# Substitutions in a minibinder against a Xanthomonadaceae XVIPCD protein

The target is an X-Tfes XVIPCD domain-containing protein from Xanthomonadaceae.

Target sequence: MRIDPPGHVGNALFHDAQRGVHAQDARAGRTPDQHSAQLSGSLASEMHAAGGQRIDAVMMSPDAARTFAVQGRVDDPAQLRVSMETMTAMNTPLEQSSQRVAENAARQSVALEQQQSQTQQQQQGARAMG

Starting binder sequence: SREAQKADALFILLDIYRGEPMEGYELLTPELKKIVDEHKKEFKKVKNDKKKAKKLVKKHMKKVLQ

Computed backbone of the complex, before any changes:
Amino acid sequence: MRIDPPGHVGNALFHDAQRGVHAQDARAGRTPDQHSAQLSGSLASEMHAAGGQRIDAVMMSPDAARTFAVQGRVDDPAQLRVSMETMTAMNTPLEQSSQRVAENAARQSVALEQQQSQTQQQQQGARAMG
Amino acid sequence: SREAQKADALFILLDIYRGEPMEGYELLTPELKKIVDEHKKEFKKVKNDKKKAKKLVKKHMKKVLQ
């Protein structure tokens, strides 16, 4: 899975997810396959949508029905955690996950520009009062 | 697995702390359910005090990790 431009956080998220998913495969005695790659793409796109910049751990629920990606430690109250149904995530094509990351990046850029305009208006008012 | 059980319990404790819906409680071992149940009871007493609530969640996370 590749997201232009090179070095984009989505590319880093995919590689992080892939390490975590491969570790889960190894624990289960599985060889990574197309479902492992698709799961990795799904977790990367979900973490990207949540504003995450890295994945430090991939965990599965005890029945494997849900898969989690975590930025931070699993015991940190400030962690950023995302989850997906495992079967849905494993069956989502990589191209769809790549497109989702690109769309989320575009949406985040528009939202940031709008927020910056509103923050300038609020900061101007706050300076006048204080 | 045992690692998945502990992770699930930690996530439930964090979900309670954050005011999020709990998921996966029924998948826990009886031992881990007991820790979560204890937390829920104590959390009700401190949910309006952010410092005490944070200390409480950390206390029970340590119990999960023992």

All structures and outcomes described here come from computational prediction rather than measurement.

## 1. Leu14Tyr

Leu14Tyr alters a residue in the binder's first helix that rests against target loop residues Asp76, Pro77 and Gln79. Following this substitution, the binder is predicted to bind far more weakly. No reliable complex emerges, possibly because the loop leaves too little room for an aromatic ring. The starting design remains the running best, and only substitutions that improve on the running best are carried forward.

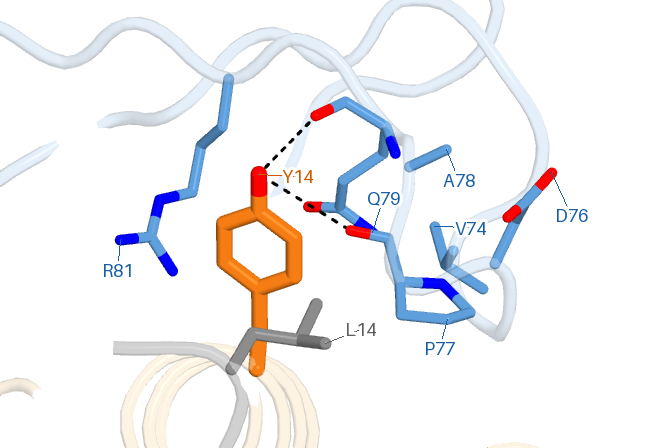
Leu14Tyr beside target Asp76, Pro77 and Gln79, with the old side chain gray, the new one orange and target residues blue. In every panel, a dashed line is a polar contact in that particular model; a bond that most other predictions lack is treated as absent in the text.

## 2. Phe11Tyr + Leu27Phe + Leu65Ala

In the binder, Phe11 contacts target Met59, Phe68, Val70, Val74 and Arg81, Leu27 meets target Pro62 and Asp63, and Leu65 touches target Asp75. Predicted binding by the Phe11Tyr + Leu27Phe + Leu65Ala variant trails far behind that of the running best. Its placement is uncertain, and the loss cannot be assigned to any one substitution.

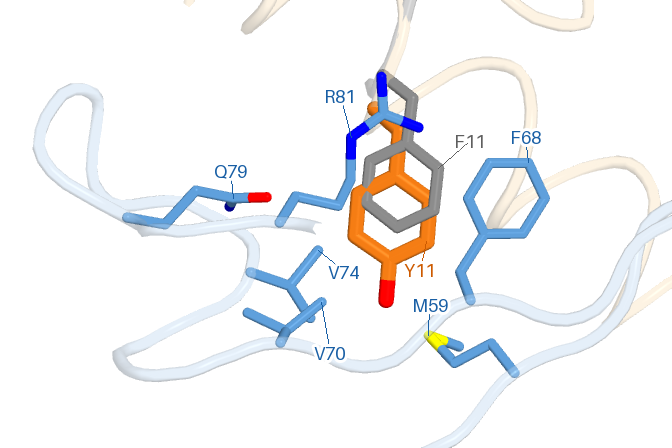
Phe11Tyr among target Met59, Phe68, Val70 and Val74.

## 3. Met61Lys

Met61Lys replaces a residue in the binder's third helix that lies against target Asp75. If it is applied, binding is expected to fall sharply. Although lysine could in principle pair with aspartate, no dependable arrangement is found. Methionine may supply nonpolar packing that a charged group disrupts.

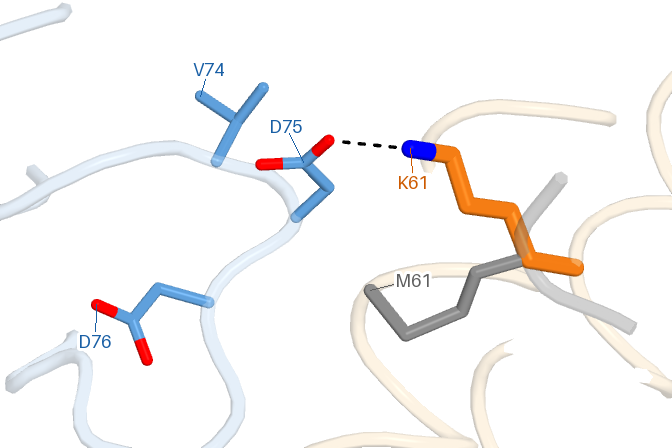
Met61Lys near target Val74, Asp75 and Asp76.

## 4. Asp15Gly

Asp15Gly removes a first-helix side chain that forms a salt bridge with target Arg81. With this substitution, the binder is predicted to bind far less avidly. The complex is poorly defined, plausibly because glycine both forfeits the charge pair and loosens the helix.

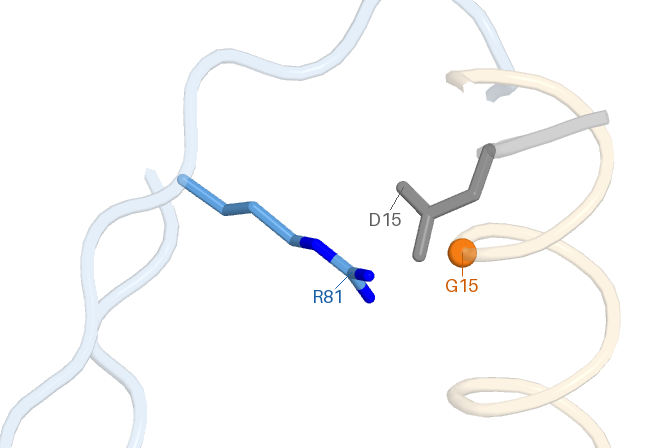
Asp15Gly opposite target Arg81.

## 5. Ala4Gln + Phe11Ile + Leu14Lys

Binder Ala4 touches target Pro62, while binder Phe11 covers the hydrophobic patch around target Phe68, and binder Leu14 adjoins the target's Pro77 loop. The binder bearing Ala4Gln + Phe11Ile + Leu14Lys is modelled as sticking far worse than the running best. It has no trustworthy bound position. Loss of the aromatic ring or the added charge could contribute, but their effects are not separated.

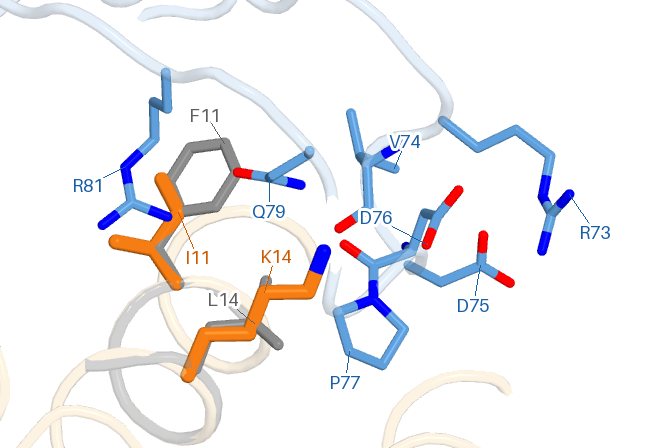
Phe11Ile + Leu14Lys, laid onto the earlier design's pose, near target Val74, Pro77 and Arg81.

## 6. Phe11Tyr

Phe11Tyr, now alone, adds a hydroxyl to the binder ring facing target Met59, Phe68, Val70, Val74 and Arg81. For this variant, computed affinity declines steeply. No clear binding mode remains, which suggests that the largely nonpolar pocket cannot house the hydroxyl. This substitution would suffice to explain trial 2.

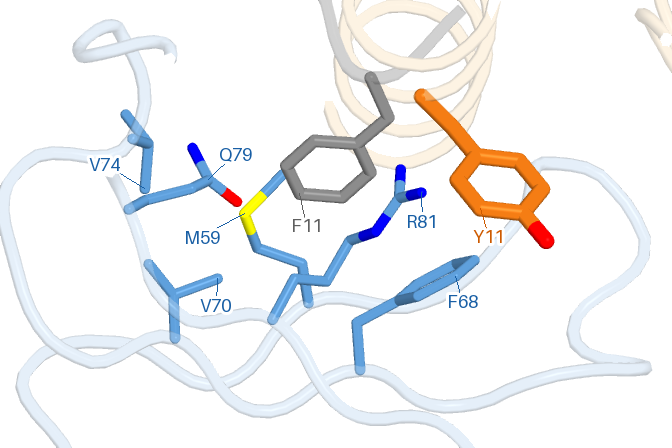
Phe11Tyr with target Met59, Phe68, Val70, Val74 and Arg81.

## 7. Leu27Ala

Leu27Ala shortens the binder loop residue that leans on target Pro62 and Asp63. Following the change, the binder is predicted to bind more weakly. Ala27 keeps no consistent contact with the target, probably because a methyl group cannot reach the proline.

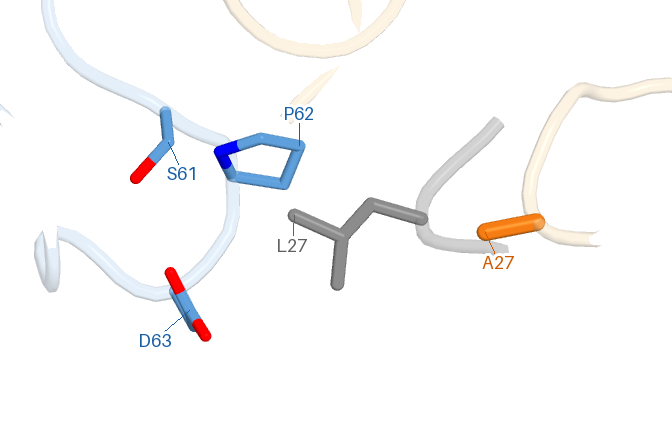
Leu27Ala beside target Ser61, Pro62 and Asp63.

## 8. Leu14Lys

Leu14Lys, now alone, replaces the binder leucine next to target Asp76, Pro77 and Gln79. Modelled binding falls far short of that of the running best. The binder cannot be placed reliably, so any attraction to target Asp76 apparently fails to offset the cost of a long, charged side chain.

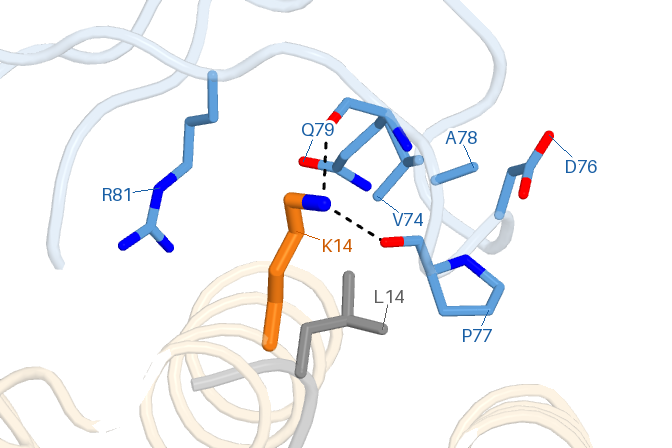
Leu14Lys near target Asp76, Pro77 and Gln79.

## 9. Leu14Met

Leu14Met keeps a nonpolar side chain where the binder meets target Asp76, Pro77 and Gln79. If it is applied, binding is expected to drop greatly. The complex again lacks a well-defined geometry. Together with tyrosine and lysine, this suggests that the site disfavors side chains longer than leucine, whatever their polarity.

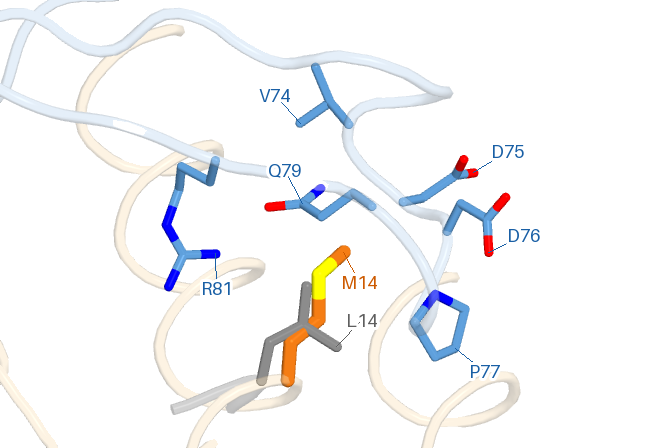
Leu14Met alongside target Asp76, Pro77 and Gln79.

## 10. Tyr17Leu

Tyr17Leu exchanges a first-helix ring that only grazes target Pro77. With it, the binder is predicted to hold the target far less avidly. No credible complex results, and so slight a contact does not explain the loss. The ring may help support the binder's own fold.

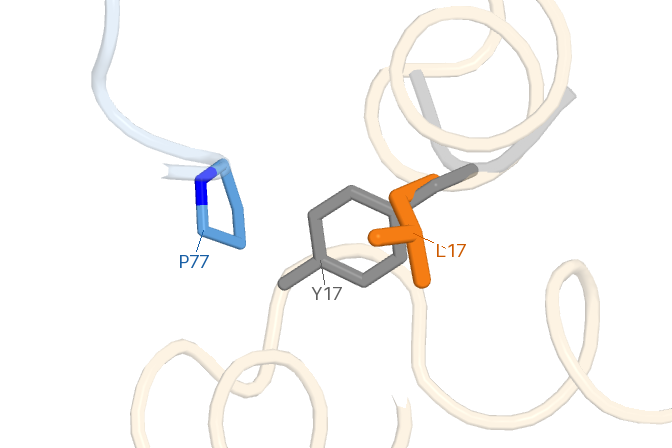
Tyr17Leu next to target Pro77.

## 11. Arg18Glu

Arg18Glu reverses the charge of a binder residue that hydrogen-bonds to the backbone of target Pro77 and Gln79, close to target Arg81. The binder bearing it is computed to stick far worse than the running best. Its position is unresolved. Glutamate cannot donate hydrogen bonds to backbone carbonyls, which probably outweighs any relief of repulsion from target Arg81.

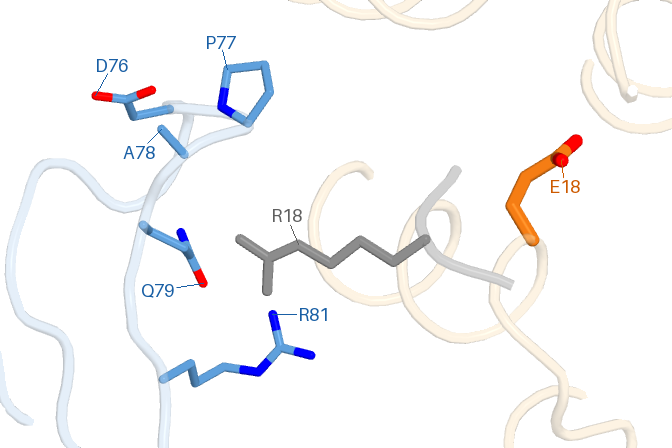
Arg18Glu, laid onto the earlier design's pose, near target Pro77, Gln79 and Arg81.

## 12. Lys54Tyr

Lys54Tyr changes a third-helix residue with no persistent target contact. For this variant, predicted affinity improves, making it the running best. Tyr54 lies against target Pro77, and binder Lys58 now sits near the similarly charged target Arg73. Aromatic rings pair well with proline, which likely accounts for the gain.

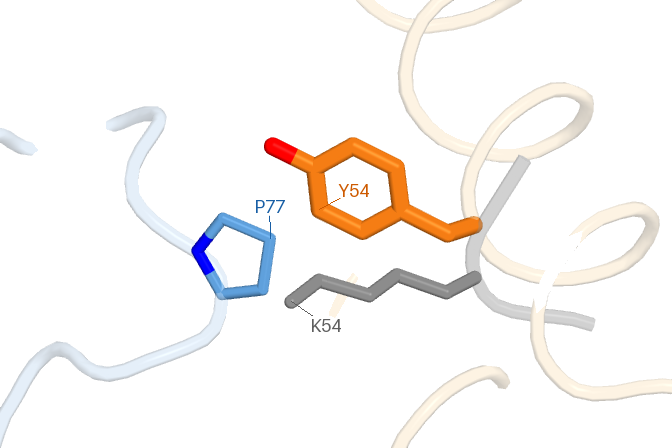
Lys54Tyr beside target Pro77.

## 13. Asp8Gln + Lys34Ala + Phe43His

Binder Asp8 touches target Pro62, whereas Lys34 and Phe43, in the binder's second helix, make no lasting target contact. Following Asp8Gln + Lys34Ala + Phe43His, the binder is predicted to bind more strongly, and all three join Tyr54 in the running best. Gln8 still meets target Pro62, while binder Phe11 loses touch with target Val74. These contacts do not explain the gain, and no single substitution can be credited.

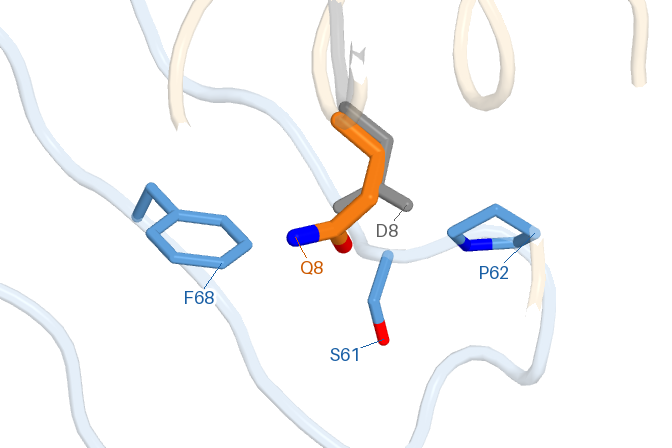
Asp8Gln near target Ser61, Pro62 and Phe68.

## 14. Leu27Val

Leu27Val trims the binder side chain contacting target Pro62 and Asp63. Computed binding resembles that of the running best, so leucine stays. Val27 retains only the proline contact, while binder Leu10, Phe11 and Arg18 gain packing with target Asp75, Val74 and Gln79, respectively. Unlike alanine, valine seems large enough to cover the proline.

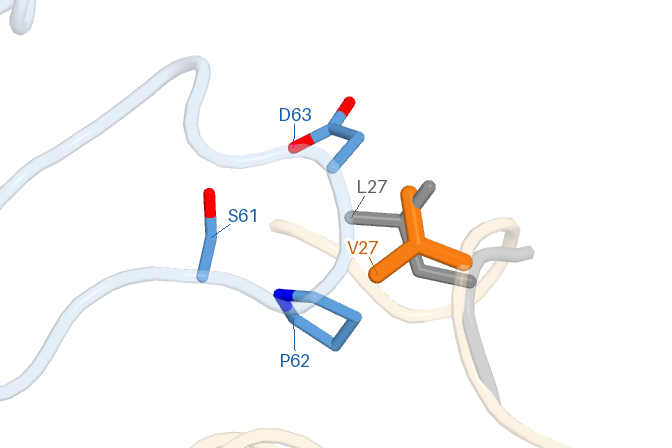
Leu27Val facing target Ser61, Pro62 and Asp63.

## 15. Arg18Lys

Arg18Lys conserves the charge of the binder residue that hydrogen-bonds to the backbone of target Pro77 and Gln79. If it is applied, binding is expected to stay about level, and arginine is kept. Lys18 bonds only to target Gln79 and lies near target Arg81, amid other contact shifts across the interface. A positively charged hydrogen-bond donor appears sufficient here.

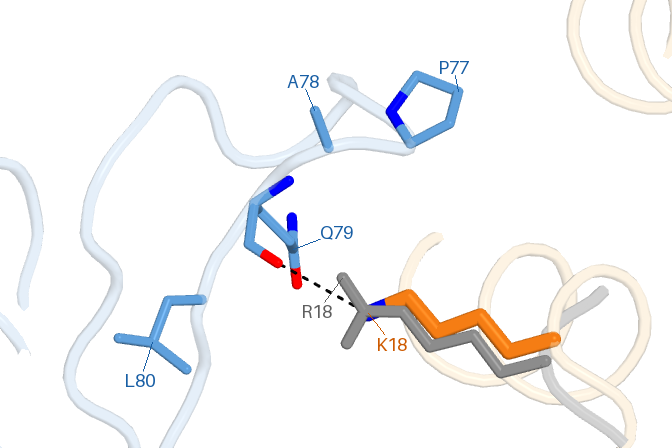
Arg18Lys beside target Pro77, Ala78 and Gln79.

## 16. Leu14Thr

Leu14Thr replaces the binder leucine that now touches target Pro77 and Gln79. With it, the binder is predicted to bind more avidly and becomes the running best. Thr14 keeps only the proline contact. Binder Glu3, Leu10 and Phe11 gain contacts with target Arg27, Asp75 and Val74, respectively, although Phe11 loses a backbone hydrogen bond to target Arg81. A smaller side chain may let the helix settle more closely, consistent with the losses from longer ones.

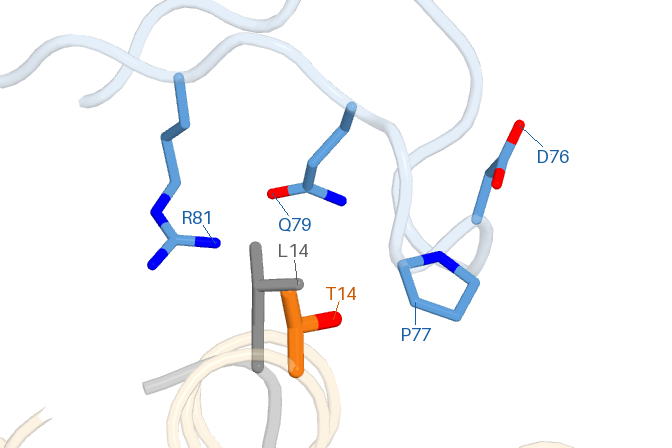
Leu14Thr with target Asp76, Pro77 and Gln79.

## 17. Ala4Ser + Phe11Arg + Tyr17Arg

Binder Ala4 and Tyr17 touch target Pro62 and Pro77, respectively, and binder Phe11 fills the hydrophobic pocket. The binder bearing Ala4Ser + Phe11Arg + Tyr17Arg is modelled as sticking far worse than the running best. Ser4 and Arg17 keep their proline contacts, and Arg17 adds a hydrogen bond to the backbone of target Pro77. However, the binder shifts, and its Leu10, Thr14 and Arg18 lose contacts. Arg11 covers less of the pocket and approaches target Arg66 and Arg81, making repulsion and lost packing plausible causes, though neither is isolated.

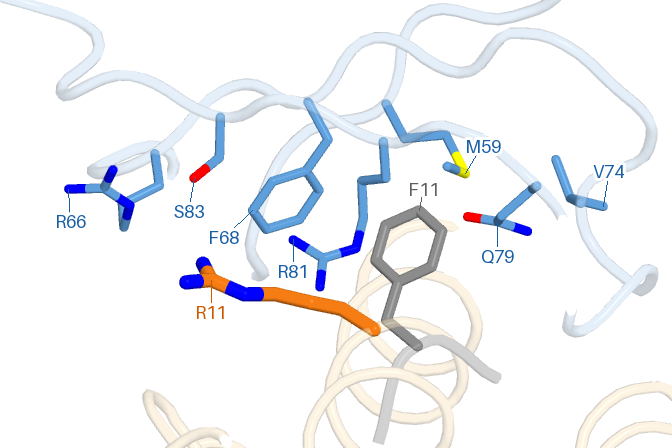
Phe11Arg among target Arg66, Phe68 and Arg81.

## 18. Phe11Gln + Arg18Lys + Leu27Asn

In the binder, Phe11 occupies the pocket, Arg18 bonds to the backbone of target Pro77 and Gln79, and Leu27 meets target Pro62 and Asp63. For the Phe11Gln + Arg18Lys + Leu27Asn variant, predicted affinity declines greatly. Gln11 hydrogen-bonds to target Gln79 and Arg81 but misses target Val70 and Val74. Lys18 bonds to the backbone of target Gln79, and Asn27 to target Asp63. Since Arg18Lys alone is tolerated in trial 15, the likelier cause is the exchange of nonpolar packing for polar contacts at binder position 11, position 27 or both.

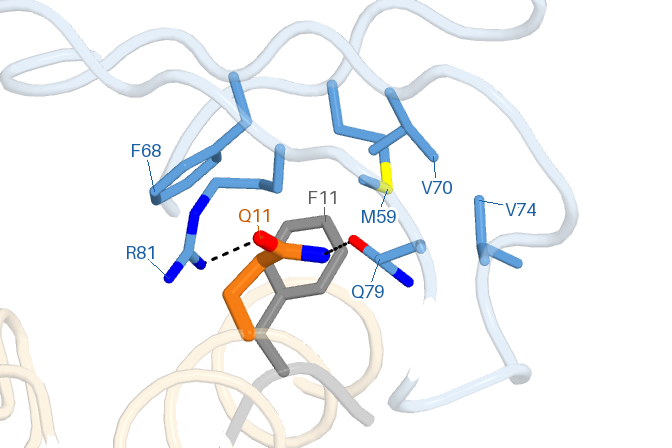
Phe11Gln near target Met59, Phe68, Gln79 and Arg81.

## Overall best design

The best design carries Asp8Gln + Leu14Thr + Lys34Ala + Phe43His + Lys54Tyr and is predicted to bind far better than the starting binder, with a well-defined interface.

Final sequence: SREAQKAQALFILTDIYRGEPMEGYELLTPELKAIVDEHKKEHKKVKNDKKKAYKLVKKHMKKVLQ

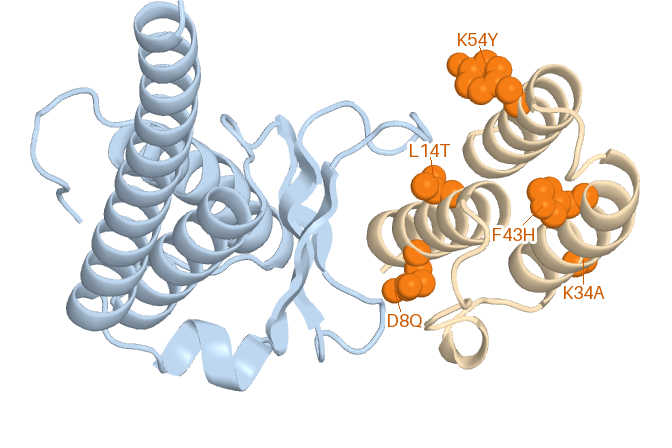
The final complex, with the target pale blue, the binder pale orange and side chains that differ from the start as orange spheres.

## What the target wants from a binder

The predictions favor a first helix that places Phe11 against target Met59, Phe68, Val70 and Val74. Along that helix, they favor Asp15 to pair with target Arg81, a compact residue such as threonine at position 14, tyrosine at 17, and arginine or lysine at 18 to bond with the target loop's backbone.

Around this center, they favor covering target Pro62 with leucine or valine at binder position 27, and target Pro77 with tyrosine at binder position 54. Binder Met61 adds packing against target Asp75 and Pro77.

The predictions disfavor polar or charged groups at binder position 11, even a single hydroxyl, as well as long side chains at 14, glycine at 15, leucine at 17, glutamate at 18, alanine at 27 and lysine at 61.